# Nanobody candidates against a DNA-binding domain protein

The target is a double-stranded DNA-binding domain protein from Candidatus Micrarchaeota; the sequence shown may be one domain of it.

Target sequence, numbered sequentially from its first residue: MSEEEELEQIKKKKLEAKKANEQLKATLRVALEEGAYNRIMNVAVANEELYLTAAKNVLVYYKRTGRKMNEVDLLSLLRAIKEQTETKTTITFHKK

Starting nanobody, numbered the same way: DVQLVESGGGLVQAGGSLGLSCAASGTHIGDNNMGWYRQAPGKQREMVATSKDDGSTNYADSAKGRFTISRDNAKNTVYLQMNSLKPEDTAVYYCNYQLIFSAPITRRYWGQGTQVTVSS

Predicted complex (target, then binder):
């Protein structure tokens, strides 16, 4: 693969990732009330793993209920994810 | 914050009726699970009635035929109608809300409770 072909593949991957991120943000705007949207965007800056897990659950909730999630319910979701993730992480580390 | 406020408790004579209400705020109760539980002095908290997200209901044997759980999603409120009350129904009655995000990701909330006292 030539150097020019490698650079084009890198540019293509970056464009696809940017499109996917913008699509996710657009979908979250539909699935979240304004306060919740602002909250999860702050999570995206601080903790990408928590953001992606929360976003998936927001979309599952929206598909099931047809209702935008408010900020109170988003905070409940974040707490539930942290509690489950921390329990699994602790168990995994002790077994190693 | 999610808050649940029970009301409608009080003192009633055996054979009487009471209607309990649980008003939720901060969250929408539609498409999630709601329930009524009670705890008598010296006993463990027990389920009385549940209303699931699919609309199905379930009752403890002690409540069947006498108690009815219902919802008003427009008022964000769940009710328990209690008829033919007995002294053994004396307890603190608690509203429970289970917020469901996905199968493994849920959270439960409890109200403060309302006292029901049935005198003989």
């Amino acid at each position: 693969m030539s150097e020019e072909e490698e650079l084009e593949q890198i540019k293509k991957k970056k464009l696809e990732a940017k499109k996917a991120n913008e699509q996710l943000k657009a979908t979250l705007r539909v699935a979240l009330e304004e306060g919740a949207y602002n909250r999860i965007m702050n999570v995206a800056v601080a903790n990408e793993e928590l953001y992606l897990t929360a976003a998936k659950n927001v979309l599952v909730y929206y598909k099931r209920t047809g209702r935008k999630m408010n900020e109170v319910d988003l905070l409940s979701l974040l707490r539930a994810i942290k509690e489950q993730t921390e329990t699994k992480t602790t168990i995994t580390f002790h077994k190693k | 914050d999610v808050q649940l406020v029970e009301s409608g408790g009080g003192l009633v004579q055996a054979g009487g009726s009471l209607g309990l209400s649980c008003a939720a705020s901060g969250t929408h109760i539609g498409d999630n699970n709601m329930g009524w539980y009670r705890q008598a002095p010296g006993k463990q908290r027990e389920m009385v009635a549940t209303s699931k997200d699919d609309g199905s209901t379930n009752y403890a044997d002690s409540a069947k035929g006498r108690f009815t759980i219902s919802r008003d999603n427009a008022k964000n409120t769940v009710y328990l109608q209690m008829n033919s009350l007995k002294p053994e129904d004396t307890a603190v009655y608690y509203c429970n809300y289970q917020l469901i995000f996905s199968a493994p990701i849920t959270r439960r909330y409890w109200g403060q409770g309302t006292q029901v006292t049935v005198s003989s």

Nothing here was tested in an assay: the structures and all effects on binding are model predictions.

## CDR1 and the CDR3 loop

The first candidate carries G26Y + N32V + L99K + F101L. In the starting nanobody, G26 makes a backbone hydrogen bond to the target's N70, and N32 hydrogen-bonds to its R64. In CDR3, L99 lies against D73, while F101 sits among the target's M69, D73, S76 and L77. If these four swaps are made, predicted binding to the target is likely to be far poorer. The model finds no reliable placement for this variant, so its new contacts cannot be read. One plausible contributor is V32, whose nonpolar side chain cannot hydrogen-bond to R64, but the four effects are not separable. The starting design stays in place.

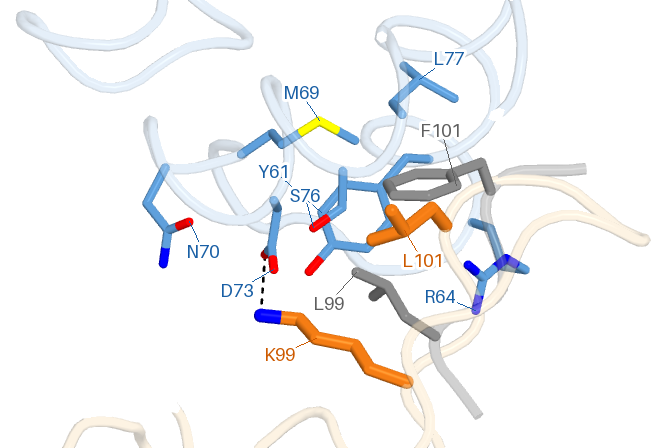
Close-up of F101L and L99K, with the old side chains in gray, the new ones in orange and the target's Y61, R64, M69, N70, D73, S76 and L77 in blue. In every panel, a dashed line is a polar contact in that particular model; only those that persist from model to model count as bonds in the text.

The next candidate combines H28Q + I100P + R107Y + Y109A. H28 hydrogen-bonds to the target's R67 and rests against it. I100 covers R64 and also gives it a backbone hydrogen bond. R107 pairs its charge with the target's E83 and lies along S76 and R79, and Y109 hydrogen-bonds to S76. The variant's predicted binding to the target falls far short of the best design so far, which is unchanged. Again no dependable pose emerges. A109 lacks the polar, aromatic group that reached S76, which may contribute, though no single swap can be blamed.

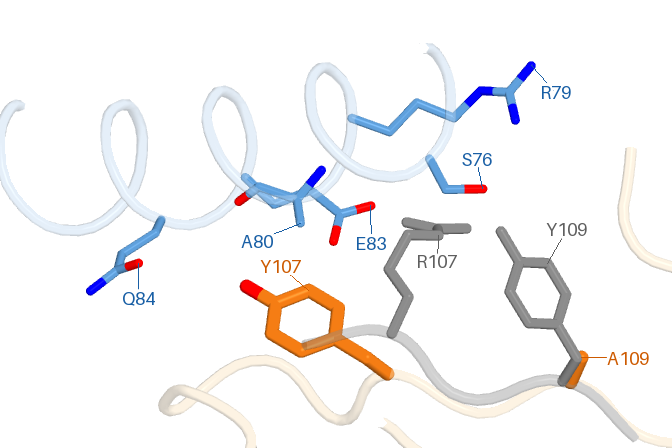
Close-up of R107Y and Y109A, laid onto the earlier design's pose, with the target's S76, R79, A80, E83 and Q84.

## Single positions along CDR3

I105T is tried alone. I105 rests against the target's N57 and Q84 near the end of CDR3. Predicted comparison, I105T vs the best design so far: far worse. The modelled complex loses its definition, and the swap is not kept. Threonine is more polar than isoleucine, so the likely cost is greasy surface at this contact.

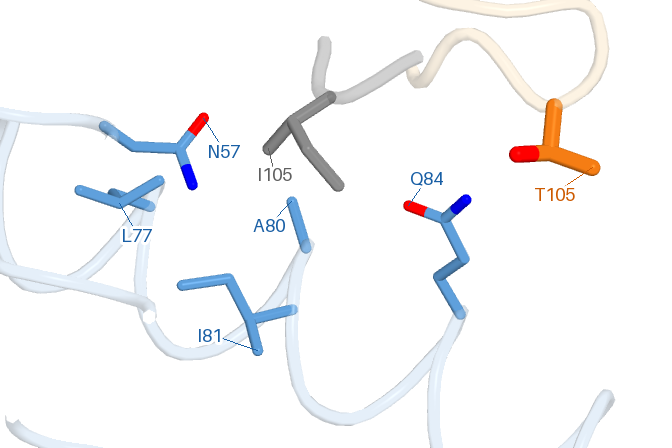
Close-up of I105T, laid onto the earlier design's pose, with the target's N57, L77, A80, I81 and Q84.

R107G is also a lone swap, at the arginine that pairs with the target's E83 and lies along S76 and R79. Relative to the best design so far, R107G is predicted to bind far worse, so R107 stays. The model cannot place the variant with any certainty. Glycine removes the whole side chain, which probably leaves this patch of the target uncovered.

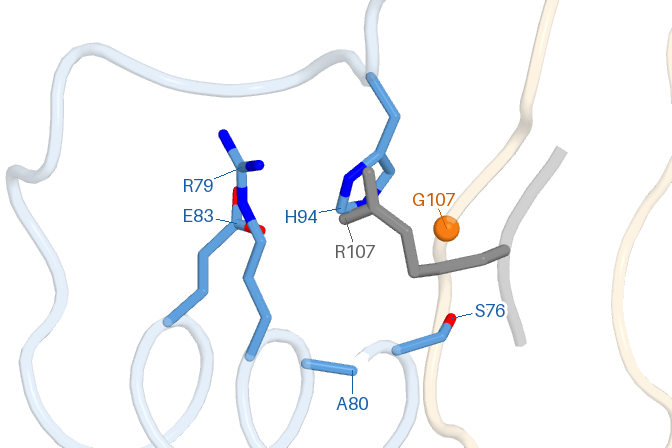
Close-up of R107G, with the target's S76, R79, A80, E83 and H94.

F101H changes the phenylalanine that sits among the target's M69, D73, S76 and L77. If F101H is made, predicted binding to the target is likely to be far poorer, and F101 is retained. No trustworthy arrangement is found. Histidine keeps an aromatic ring, but a smaller and more polar one, which probably suits the greasy side chains of M69 and L77 less well.

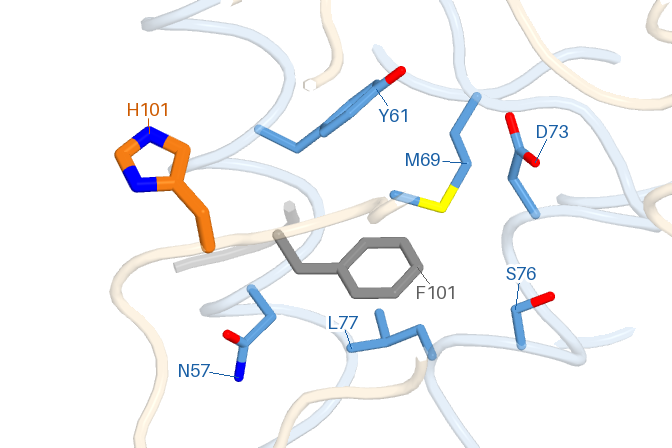
Close-up of F101H, laid onto the earlier design's pose, with the target's N57, Y61, M69, D73, S76 and L77.

## The far side of CDR3, with CDR1

A103D + I105V pairs a residue that makes no lasting contact with the target, A103, with I105, which rests against N57 and Q84. The A103D + I105V variant's binding to the target is predicted to underperform the best design so far, which carries on unchanged. Here the pose holds: D103 still makes no lasting contact, while V105 keeps N57 but loses Q84. Valine is slightly smaller than isoleucine, which may explain the lost contact, although A103D could also contribute.

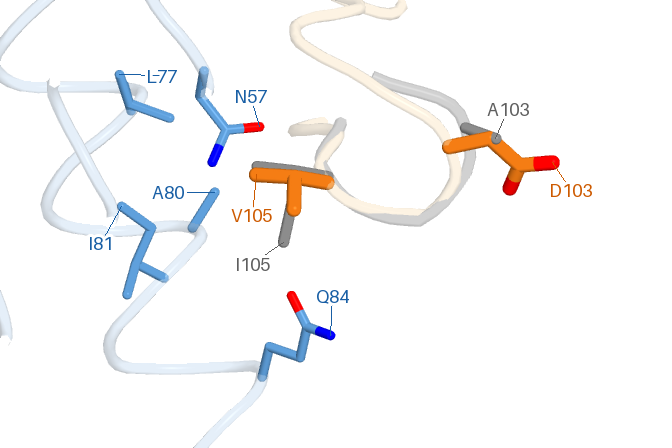
Close-up of I105V and A103D, with the target's N57, L77, A80, I81 and Q84.

The following candidate is H28K + G30S + I105V + R107I. H28 hydrogen-bonds to and rests against the target's R67, which G30 only grazes. I105 meets N57 and Q84, and R107 pairs with E83 while lying along S76 and R79. Predicted comparison, H28K + G30S + I105V + R107I vs the best design so far: far worse. None of the four is kept, and the model gives no clear view of the interface. K28 would bring positive charge toward the target's positively charged R67, a plausible but unisolated penalty.

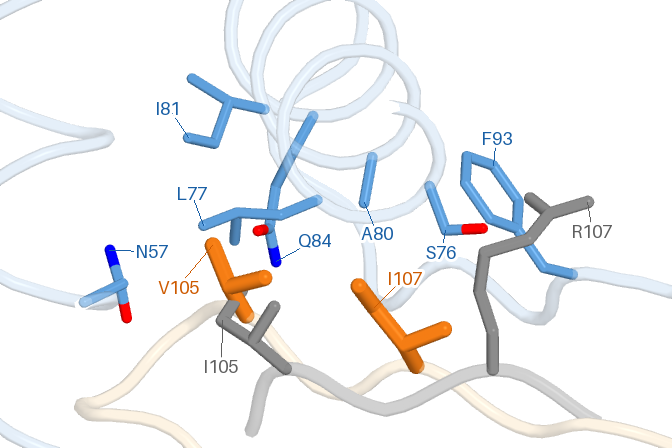
Close-up of R107I and I105V, with the target's N57, S76, L77, A80, I81, Q84 and F93.

G26F + F101N joins the two loops again. G26 supplies a backbone hydrogen bond to the target's N70, and F101 fills the space among M69, D73, S76 and L77. Relative to the best design so far, G26F + F101N is predicted to bind far worse, and both swaps are dropped. The modelled pose is too uncertain to interpret. Asparagine has no aromatic ring and is much more polar than phenylalanine, a likely drawback beside M69 and L77, but G26F is not tested separately.

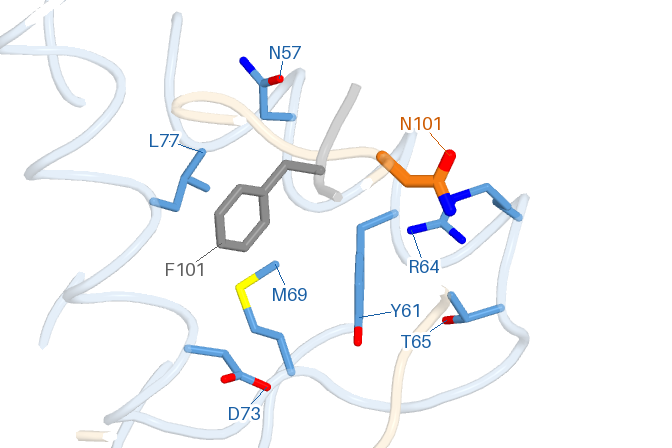
Close-up of F101N, laid onto the earlier design's pose, with the target's N57, Y61, R64, T65, M69, D73 and L77.

T106Q + Y109L touches the end of CDR3, where T106 only grazes the target's A80 and Y109 hydrogen-bonds to S76. If both swaps are made, predicted binding to the target is likely to be poorer, so neither is carried forward. Q106 still only grazes A80, and L109 has no lasting contact. Nearby, F101 gains N57 and Y61 but leaves D73, and I100 no longer covers R64. Leucine cannot replace tyrosine's side-chain hydrogen bond, which probably matters here.

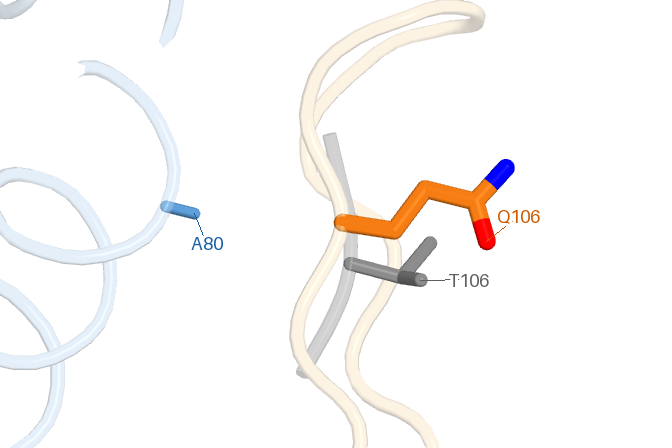
Close-up of T106Q, with the target's A80.

## Contacts with the target's R64 and R67

N32S changes only the CDR1 asparagine that hydrogen-bonds to the target's R64. The N32S variant's binding to the target is predicted to fall far below the best design so far, and N32 remains. The interface is no longer confidently modelled. Serine is polar too, but shorter, so it may not reach R64 as well.

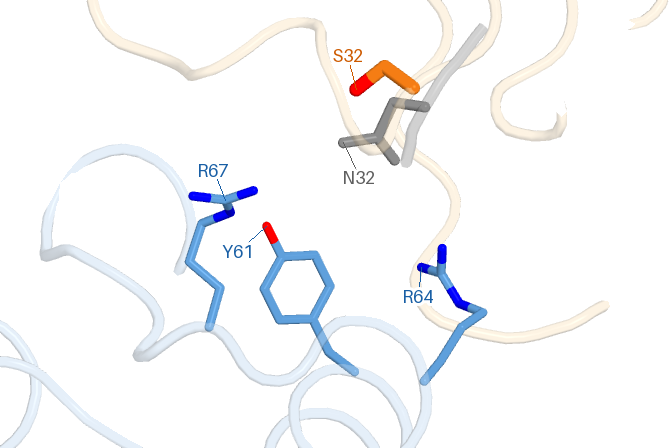
Close-up of N32S, with the target's Y61, R64 and R67.

N32D + I100T + F101S + R107N spans both loops. N32 and I100 both engage the target's R64, the latter through its backbone as well as its side chain. F101 sits among M69, D73, S76 and L77, and R107 pairs with E83 while lying along S76 and R79. Predicted comparison, N32D + I100T + F101S + R107N vs the best design so far: far worse. All four are discarded, with no settled pose to examine. Replacing the large aromatic F101 with small, polar serine probably hurts, but its share is unknown.

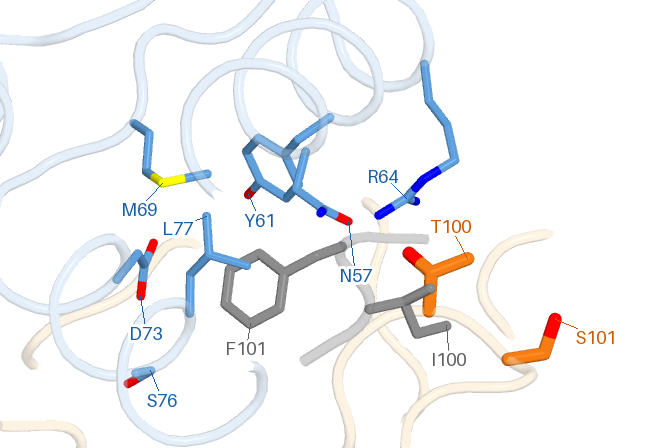
Close-up of F101S and I100T, laid onto the earlier design's pose, with the target's N57, Y61, R64, M69, D73, S76 and L77.

D31A + Y109D pairs two positions. D31 forms a salt bridge with the target's R67, lies against T65 and gives R64 a backbone hydrogen bond; Y109 hydrogen-bonds to S76. Relative to the best design so far, D31A + Y109D is predicted to bind far worse, and the starting residues stay. The model does not commit to a binding arrangement. Aspartate lacks tyrosine's aromatic bulk at position 109, which may be part of the cause; the effect of D31A cannot be told apart.

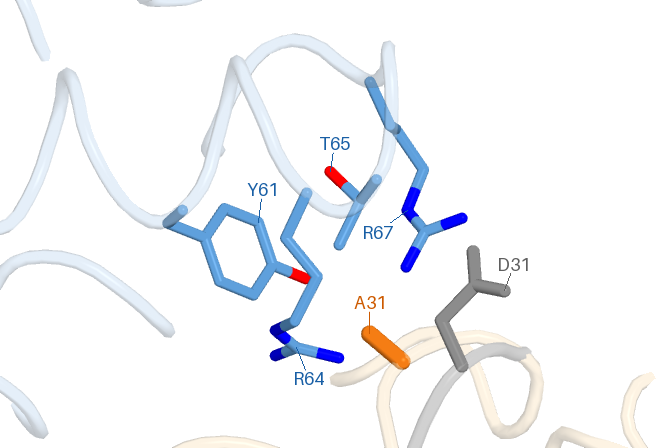
Close-up of D31A, laid onto the earlier design's pose, with the target's Y61, R64, T65 and R67.

## CDR3 near Q84 and D73

P104S alters a CDR3 residue that only grazes the target's Q84. If P104S is made, predicted binding to the target is likely to be better, and S104 is carried forward. The new serine still only grazes Q84, while I105 loses its contact with that same target residue. The contacts therefore do not explain the predicted gain.

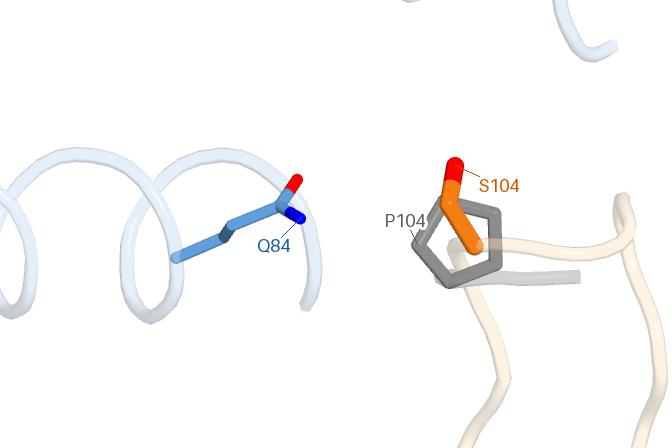
Close-up of P104S, with the target's Q84.

L99T, made on the design with S104, changes the leucine that lies against the target's D73. The L99T variant's binding to the target is predicted to underperform the best design so far, so L99 stays. T99 makes no lasting contact, and R107 loses its packing against S76, though S102 gains V60. Threonine is smaller and more polar than leucine, and the lost contact surface probably outweighs the gain.

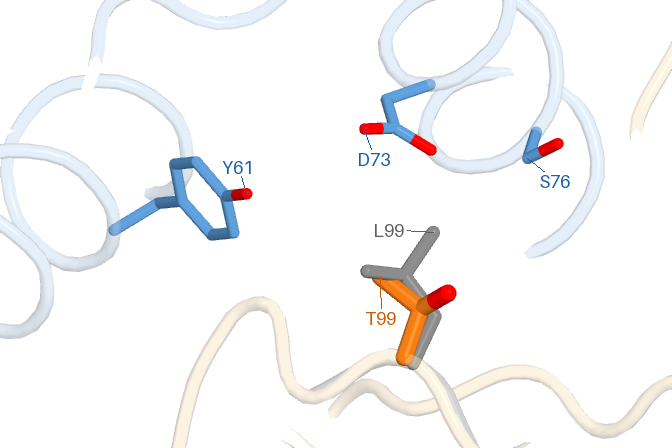
Close-up of L99T, with the target's Y61, D73 and S76.

## Charge and bulk around the target's arginines

H28R + D31W + N32Q + I105Q is built on the same S104 design. H28 hydrogen-bonds to and rests against the target's R67, D31 forms a salt bridge with R67, N32 hydrogen-bonds to R64, and I105 now lies against N57 alone. Predicted comparison, H28R + D31W + N32Q + I105Q vs the best design so far: far worse. The swaps are rejected, and their contacts cannot be assigned reliably. R28 would place like charge near the target's R67, a possible penalty among four changes.

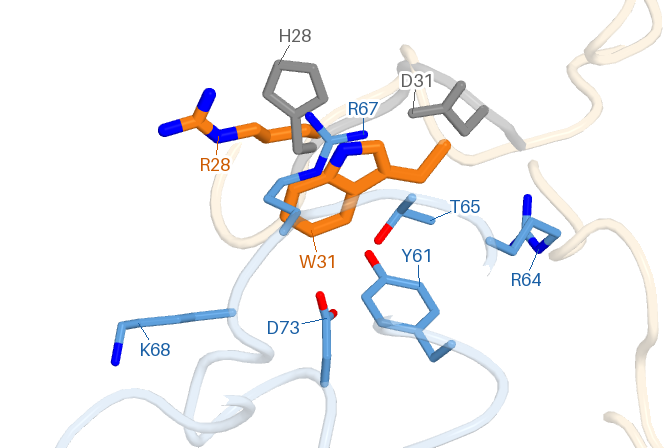
Close-up of D31W and H28R, laid onto the earlier design's pose, with the target's Y61, R64, T65, R67, K68 and D73.

G26F + F101Y revisits two positions. G26 gives a backbone hydrogen bond to the target's N70, and F101 sits among M69, D73, S76 and L77. Relative to the best design so far, G26F + F101Y is predicted to bind better; F26 and Y101 join S104. F26 keeps the backbone bond and adds V72. Y101 leaves S76, but its side chain hydrogen-bonds to the backbone of D73 and L77. I105 gains L77 and I81. R107 trades its E83 salt bridge and S76 packing for a hydrogen bond to the S76 backbone, and H28 loses its hydrogen bond to R67. Tyrosine keeps the large ring and adds a polar group, a likely advantage, though G26F may share in it.

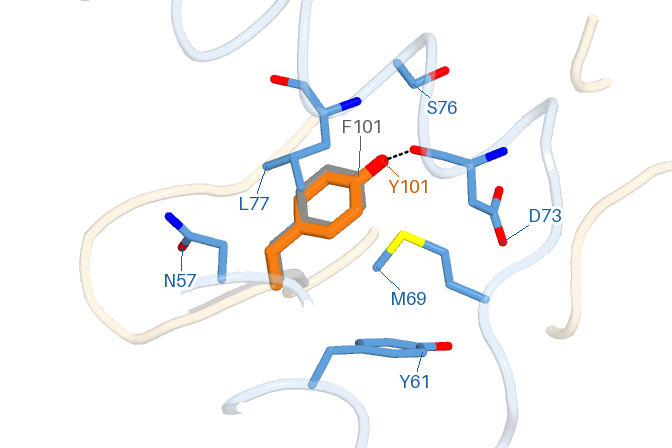
Close-up of F101Y, with the target's N57, Y61, M69, D73, S76 and L77.

D53S is a lone swap in CDR2, where D53 forms a salt bridge with the target's R64. If D53S is made, predicted binding to the target is likely to be poorer, and D53 is kept. S53 only grazes R64. G30 also loses its backbone hydrogen bond to R67, and R107 gains a hydrogen bond to S76 but leaves R79. Uncharged serine cannot replace the salt bridge, the probable main loss.

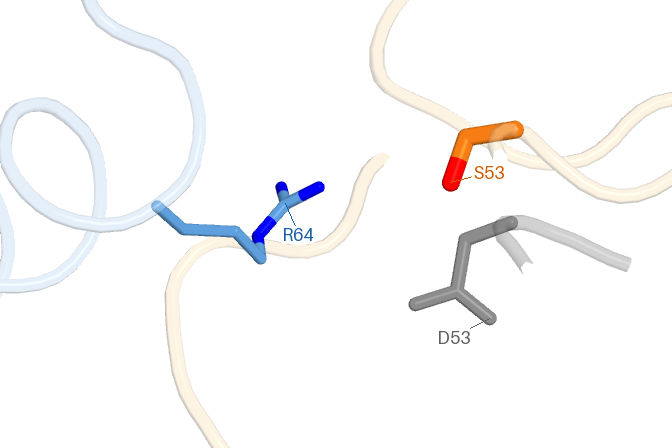
Close-up of D53S, with the target's R64.

F26G + T27S + D31G + R107V starts from the design with F26, Y101 and S104. F26 touches the target's V72 and gives N70 a backbone hydrogen bond; T27 hydrogen-bonds to D73. D31 bonds to R64 through its backbone, forms a salt bridge with R67 and lies against T65. R107 hydrogen-bonds to the S76 backbone but sits near the like-charged R79. The variant's binding to the target is predicted to outperform the best design so far, and all four swaps are adopted. G26, S27 and G31 keep the hydrogen bonds to N70, D73 and R64, although G31 gives up the salt bridge. V107 only grazes S76 and A80, and H28 regains its hydrogen bond to R67. Relief of the repulsion at R79 may help, but the swaps are not separated.

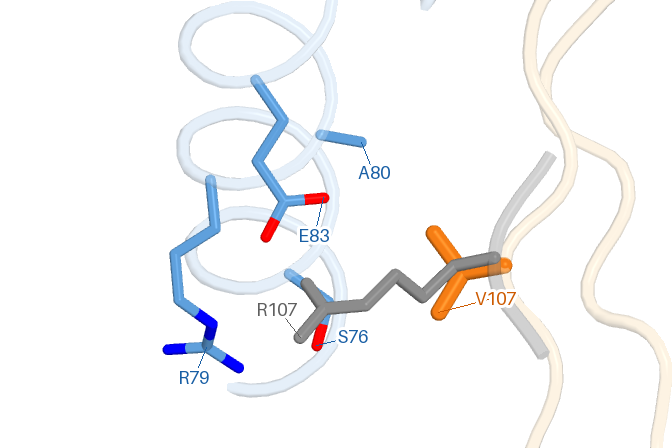
Close-up of R107V, with the target's S76, R79, A80 and E83.

## The final interface

The overall best is this last design, which differs from the start by T27S + D31G + F101Y + P104S + R107V. Its binding is predicted to be far better than that of the starting nanobody, with a confidently modelled interface.

Final nanobody: DVQLVESGGGLVQAGGSLGLSCAASGSHIGGNNMGWYRQAPGKQREMVATSKDDGSTNYADSAKGRFTISRDNAKNTVYLQMNSLKPEDTAVYYCNYQLIYSASITVRYWGQGTQVTVSS

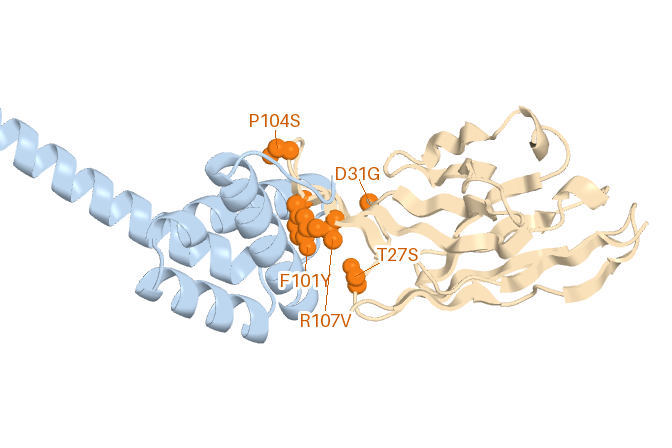
The whole final complex, with the target in pale blue, the binder in pale orange and the side chains that differ from the start as orange spheres.

## What this target wants from a binder

The predictions favor a CDR3 centered on a large aromatic residue at binder position 101, set among the target's M69, D73 and L77. Tyrosine appears in the improved designs, while histidine alone is predicted to be far worse, and leucine, asparagine and serine appear only in failing combinations. Greasy side chains are favored beside it: leucine at 99 over threonine, and isoleucine at 105 over threonine. Valine at 105 also fares worse in the predictions, but never alone.

Around the target's R64 and R67, the predictions favor asparagine at 32 and aspartate at 53, since serine at either position, tried alone, is predicted to weaken binding. Histidine at 28 is best left in place; its replacements all lose, though always in company. Negative charge at 31 seems dispensable, because glycine there belongs to the best design, yet alanine and tryptophan occur in losing groups. Tyrosine at 109 is the safer choice for reaching S76, again without an isolated test.

Two positions call for caution. At 107, glycine alone is predicted to be far worse than the original arginine, yet valine is part of the best design, so the surroundings seem to matter. At 104, serine is favored over proline for reasons the contacts at that step do not show. In general, the predictions advise against shrinking or polarizing the greasy CDR3 contacts, and against giving up the polar or charged partners of R64.